The binder covers a surface made mostly of loops on photosystem II extrinsic protein V from Cyanidium caldarium.

Target sequence: IEVAKDTNGGILNIAPEQLKRGKRLFNSHCSSCHVGGITKTNPNIGLDLESLSLATPPRNNLDALVDYMKNPTTYDGSESIAQIHPSIASSDIFPKMRDLSEDDLYAIAAHILTQPQIQAEKWGGGKIYYTKRSM

Starting minibinder, 94 residues: MSEEAKKLLELFEKFAEASRKRFRETGSWKGMLEIMEAAKNAPPELKEAYEDFVGVAYSLVDSAPYSKISEKILERLAKKPPKELLELVKKYAQ

The predicted pose of the binder on its target:
């Protein structure tokens, strides 16, 4: 499966072993808030390609997602949120992050970016069919 | 949405605005940090409510005005808010 590496047209083919590793690591480090590619308390801004592309900077590529996991920012890119979102920079606050290598971060990013091809609208909850909206 | 849930959302929105201003002025997410620290020690029976509360606060800090908070979560939190966390949000929402 191919994914965007960067914003300059770079593309990487993701090996099956990396996908399996990324799925495991995503489930253990991210899924408490991001199961199925959603954001539990904010379904309008999930991990679907559209939401990632509309972030500042766009996060719809491997390098940008890895950068986010190292040094996350608010959605508009204006402030660091490393103090309040799990990241390498904040592993003293978020100890699960301490043992993630750069290869692990790329594996997690690859899991996120391949899911739209695998799960289609189910990844990120789908805008029109998101069931959390019912009263 | 219930009136209690609407008031809670307004409080969270004020908290998020104050928190971004505080970060720009001081480099610290202090209020959000205190909420997250308190949630680490959530009583087991309240863990889900603490996690939901932290998630709502975080989402608005991260992505307001683009965020839209789940009405179901807001209604649950408004019915029985974690008092410790509610006091922290009130403190830092000025």
């Amino acid at each position: 499966i191919e994914v965007a590496k960067d914003t300059n047209g770079g593309i990487l083919n993701i090996a099956p072993e990396q996908l399996k590793r990324g799925k495991r690591l995503f489930n253990s480090h991210c899924s408490s808030c991001h199961v199925g590619g959603i954001t539990k308390t904010n379904p309008n801004i999930g991990l679907d390609l559209e939401s990632l592309s509309l972030a500042t900077p766009p996060r719809n590529n491997l390098d940008a997602l890895v950068d986010y996991m190292k040094n996350p920012t608010t959605y508009d890119g204006s402030e660091s949120i490393a103090q309040i979102h799990p990241s390498i920079a904040s592993s003293d606050i978020f100890p699960k992050m301490r043992d993630l290598s750069e290869d692990d971060l790329y594996a997690i990013a690859a899991h996120i970016l391949t899911q739209p091809q695998i799960q289609a609208e189910k990844w990120g909850g789908g805008k029109i069919y998101y069931t959390k909206r019912s009263m | 949405m219930s009136e209690e849930a609407k008031k809670l959302l307004e409080l969270f929105e004020k908290f998020a605005e104050a928190s971004r201003k505080r970060f720009r002025e001081t480099g610290s997410w202090k209020g959000m940090l205190e909420i997250m620290e308190a949630a680490k020690n959530a009583p087991p029976e309240l863990k889900e409510a603490y996690e939901d509360f932290v998630g709502v606060a975080y989402s608005l800090v991260d992505s307001a005005p683009y965020s839209k908070i789940s009405e179901k979560i807001l209604e649950r939190l408004a019915k029985k808010p974690p008092k410790e966390l509610l006091e922290l949000v009130k403190k830092y929402a000025q």

The site includes target residues T41 to N44, an acidic stretch from T74 to E79, and S80 to I84. All structures and outcomes here come from computational prediction of the interface, not from measurement. Each step edits the working design, the best binder so far.

## Step 1: D62→N, I69→K

Binder D62, in helix 3, hydrogen-bonds to the backbone of target Y75; I69, in helix 4, grazes target T41. Predicted binding after these edits is improved, and both are kept. N62 retains the backbone bonds, K69 brushes target P43, and the pose shifts. Shedding negative charge beside an acidic loop may help, though the edits are not separated here.

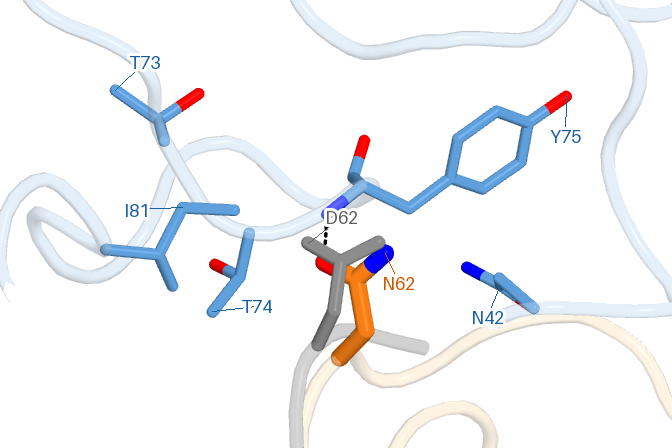
D62→N near target T74 and Y75, with the old side chain gray, the new one orange and target residues blue. Here and below, any dashes link polar atoms that lie close in one sampled model; the description keeps to bonds found in a majority of the models.

## Step 2: L33→M, K69→I, S70→I

L33, in helix 2, rests on target I84, K69 brushes target P43, and S70 hydrogen-bonds to target N44. The modelled form performs slightly better than the working design and replaces it. M33 meets target Q83, while I69 and I70 lie against target P43 and N44, suggesting that this loop welcomes nonpolar cover.

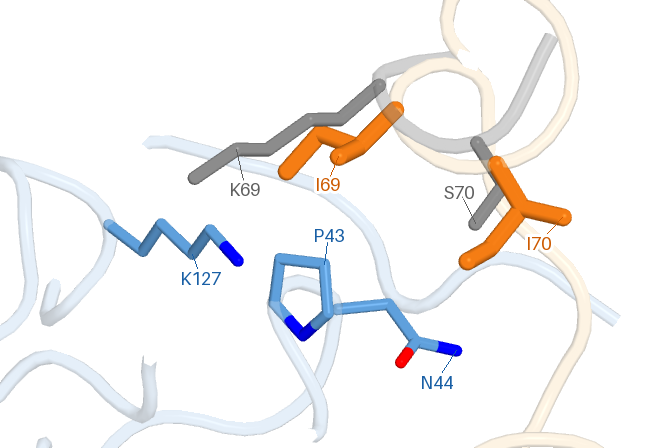
K69→I and S70→I near target P43, N44 and K127.

## Step 3: Y66→F, K68→E

Neither Y66, in a loop, nor K68, in helix 4, touches the target consistently. So edited, the binder is expected to bind as before, and neither edit is kept. F66 stays free, while E68 forms a salt bridge with target R133, perhaps too exposed to water to add much.

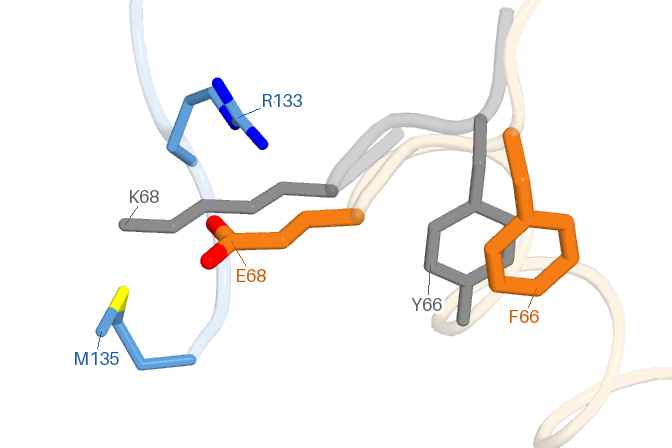
K68→E and Y66→F, with target R133 and M135.

## Step 4: R24→K, I69→A

R24, in helix 1, forms a salt bridge with target E79, and I69 covers target P43. In the computed complex, this variant binds less favorably and is dropped. K24 hardly reaches E79, while A69 contacts target Y129 and Y130. Losing either the bridge or the proline cover could be responsible.

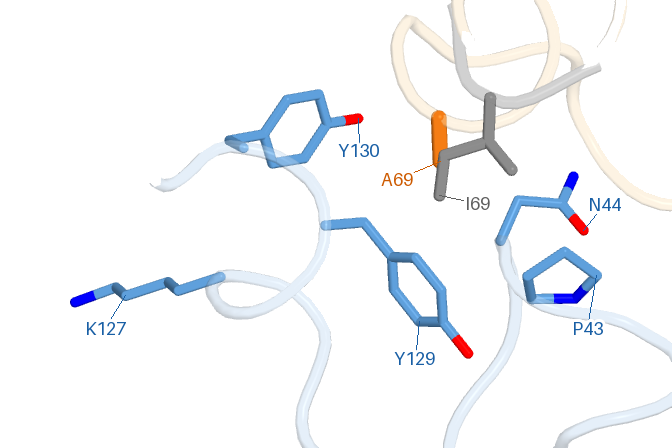
I69→A with target P43, Y129 and Y130.

## Step 5: R24→H, Y58→F, S67→T

R24 pairs with target E79, and loop residue S67 skims target N44. Y58, in helix 3, lies across target T41, N42 and I84, hydrogen-bonding to the I84 backbone. The binder ends up with worse predicted binding, so the edits are discarded. T67 leans on N44, H24 replaces the salt bridge with a hydrogen bond, and F58 lacks the hydroxyl that bonded to I84. Either loss may matter.

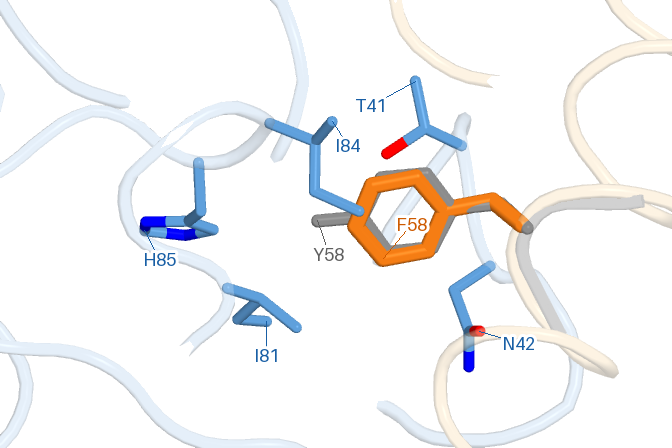
Y58→F near target N42, I81 and I84.

## Step 6: Y66→F

Y66 has no lasting partner on the target. Adding this edit alone is predicted to make no appreciable difference, and tyrosine stays. F66 finds no partner either, so the hydroxyl appears dispensable here.

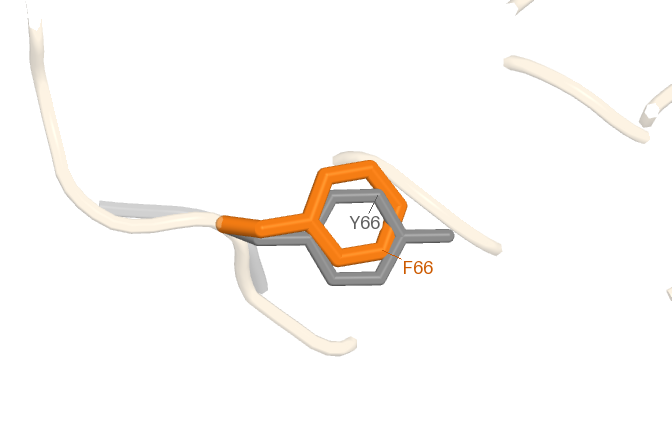
Y66→F, with no target residue near enough to draw.

## Step 7: Y58→F, I70→M

Y58 spans target T41, N42 and I84, while I70 covers target N44. Computed binding after this pair is reduced, and the working design stands. F58 keeps only its packing against I84, and M70 makes no stable contact. Both plausibly loosen the hold on the target's T41 to N44 loop.

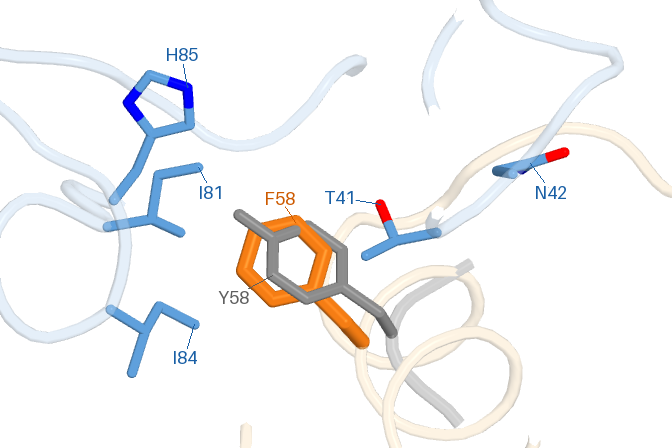
Y58→F with target T41, N42 and I84.

## Step 8: S28→D, Y58→N

Loop residue S28 grazes target Q83, and Y58 bridges two target loops. This form performs worse in the model and is set aside. D28 remains marginal, while N58 bonds to the backbone of target T41 but loses I84. Asparagine is probably too short to reach both loops, although D28 may share the blame.

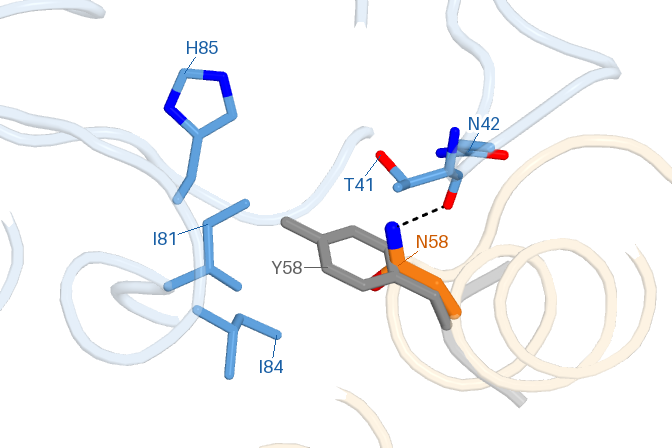
Y58→N with target T41, N42 and I84.

## Step 9: F23→N, M36→K, N62→Y

F23, in helix 1, lies against target E79 and S80; M36, in helix 2, covers target I84; N62 holds the backbone of target Y75. The binder is now predicted to bind far less readily, and nothing is kept. N23 and K36 trade packing for hydrogen bonds, while Y62 presses against target T74, Y75 and I81 but loses the side-chain bond. Lost nonpolar cover and added bulk could both contribute.

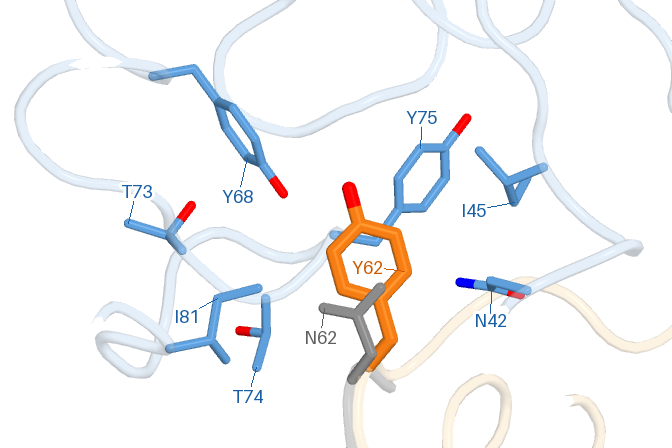
N62→Y near target T74, Y75 and I81.

## Step 10: N62→D

N62 grips the backbone of target Y75 through both its own backbone and its side chain. In the modelled complex, this reversion binds less favorably, so asparagine stays. D62 retains those bonds and adds one to target N42, but binder Y58 and S59 lose theirs to target I84 and N44. The two side chains are similar in size, which points to charge, possibly repulsion from target D76 and E79.

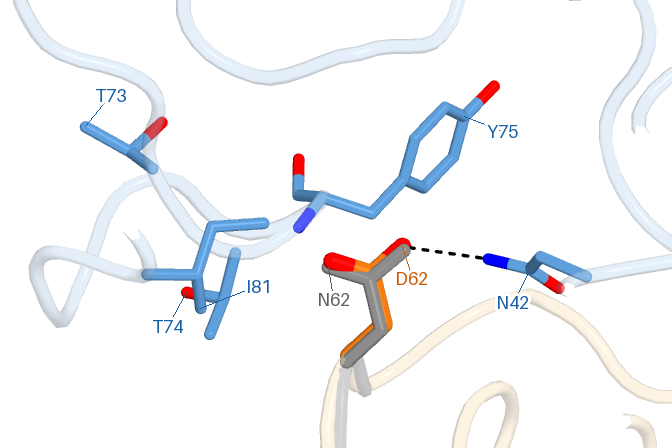
N62→D near target N42, T74 and Y75.

## Step 11: R24→F, M33→Y, V61→H

R24 pairs with target E79, M33 rests on target Q83, and V61, in helix 3, skims target T74 and I84. Predicted binding ends up far worse, and the edits are dropped. The binder cannot be placed reliably, so no contacts explain the result. Three new rings might simply crowd the interface.

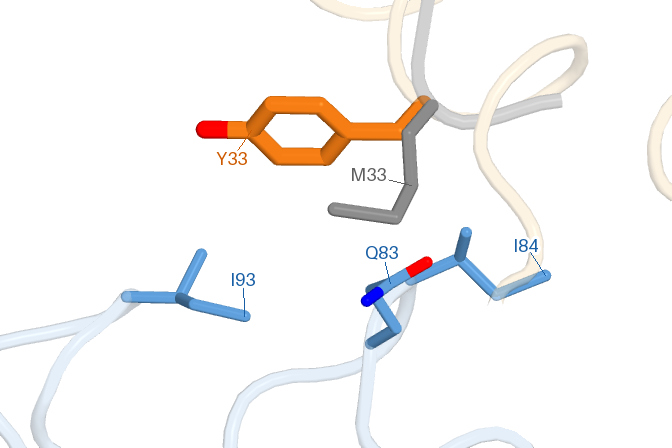
M33→Y with target Q83, I84 and I93.

## Step 12: M33→L, N62→D, S63→K

M33 meets target Q83, N62 holds target Y75, and loop residue S63 hydrogen-bonds to target D76. These edits are expected to make binding far weaker and are discarded. L33 returns to target I84, D62 still holds Y75, and K63 forms a salt bridge with D76. Binder Y58 again loses its hydrogen bond. Aspartate likely explains part of the decline, given step 10.

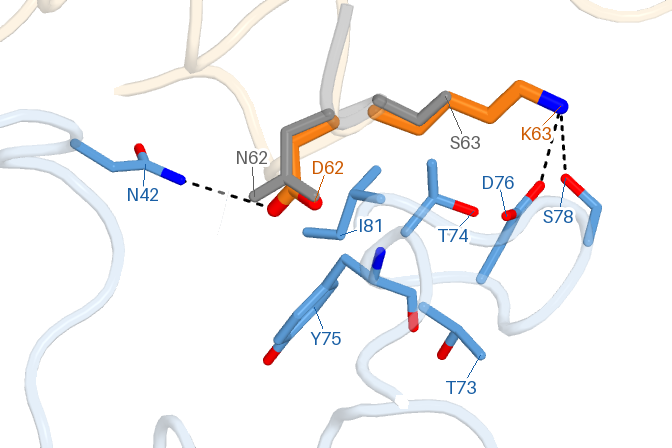
N62→D and S63→K near target Y75, D76 and S78.

## Step 13: Y66→P

Y66 sits between binder helices 3 and 4 without a consistent target contact. Predicted binding after the edit is slightly improved, and proline joins the working design. P66 has no partner either, but binder E51 and D52 gain salt bridges to target R133, and I70 reaches target P43. Since phenylalanine made no difference, proline may act by stiffening the loop.

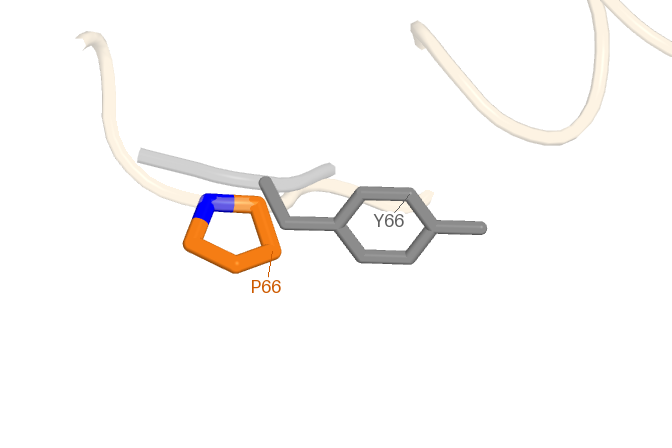
Y66→P, with no target residue within drawing range.

## Step 14: I73→F

I73, in helix 4, rests against target P43. The modelled form performs on a par with the working design, so isoleucine stays. F73 covers the same proline, suggesting that either nonpolar side chain suffices.

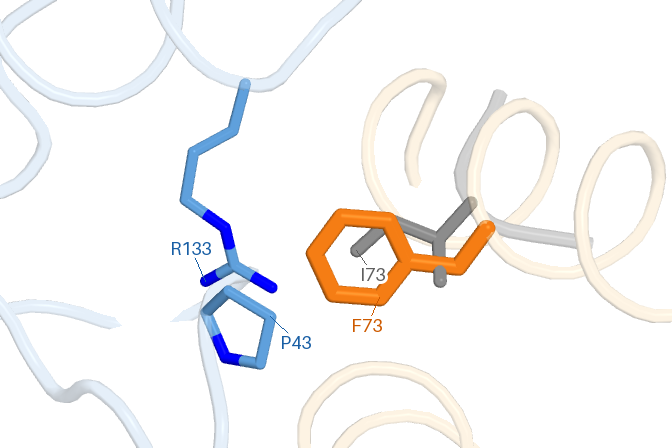
I73→F with target P43 and R133.

## Step 15: N62→E

N62 now hydrogen-bonds to target N42 as well as the Y75 backbone. With glutamate, the binder is predicted to bind far less readily, and the edit is rejected. E62 keeps the N42 bond but loses the side-chain bond to Y75, and binder R24 loses its bridge to target E79. Extra length probably compounds the cost of negative charge.

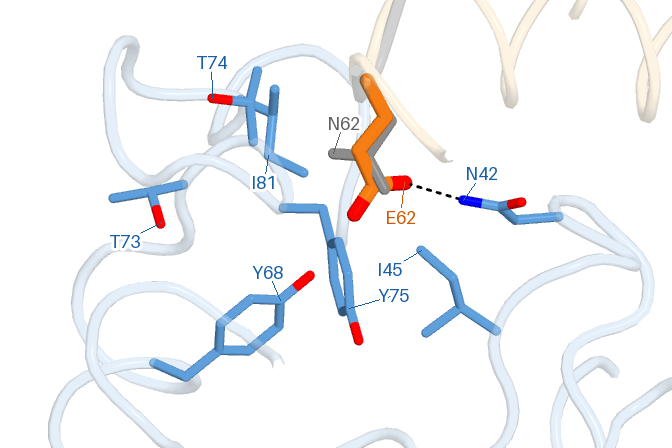
N62→E near target N42, T74 and Y75.

## The resulting design

The best design carries L33→M, D62→N, Y66→P and S70→I. It is predicted to bind far better than the start, with a confidently modelled interface.

Final sequence: MSEEAKKLLELFEKFAEASRKRFRETGSWKGMMEIMEAAKNAPPELKEAYEDFVGVAYSLVNSAPPSKIIEKILERLAKKPPKELLELVKKYAQ

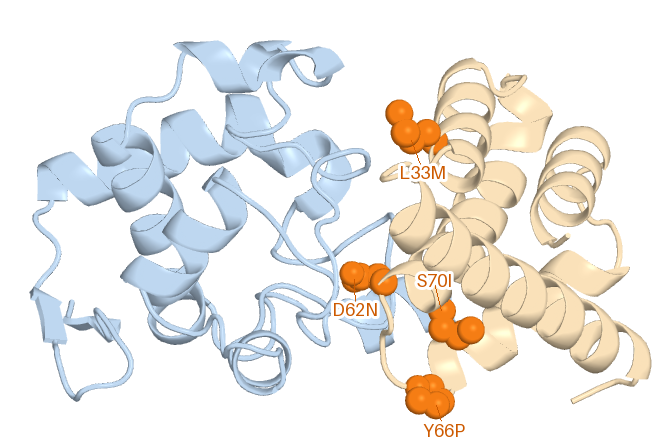
The whole final complex, with the target pale blue, the binder pale orange and side chains that differ from the start as orange spheres.

## What this target wants

The predictions most clearly favor a compact, neutral hydrogen-bonding residue at binder position 62, where asparagine meets the backbone of target Y75. They also favor tyrosine at 58, reaching from target T41 to I84, and arginine at 24, opposite target E79, though these were only edited alongside other positions.

The favored design sets binder F23, W29, M32, M33 and M36 against the target's E79 to I84 stretch, and nonpolar side chains at 69, 70 and 73 over target P43 and N44. Proline at binder position 66 helps slightly, apparently indirectly.

The predictions argue against acidic residues at 62 and, less directly, against bulk there or polar replacements at 23 and 36. A new salt bridge does not by itself promise better predicted binding.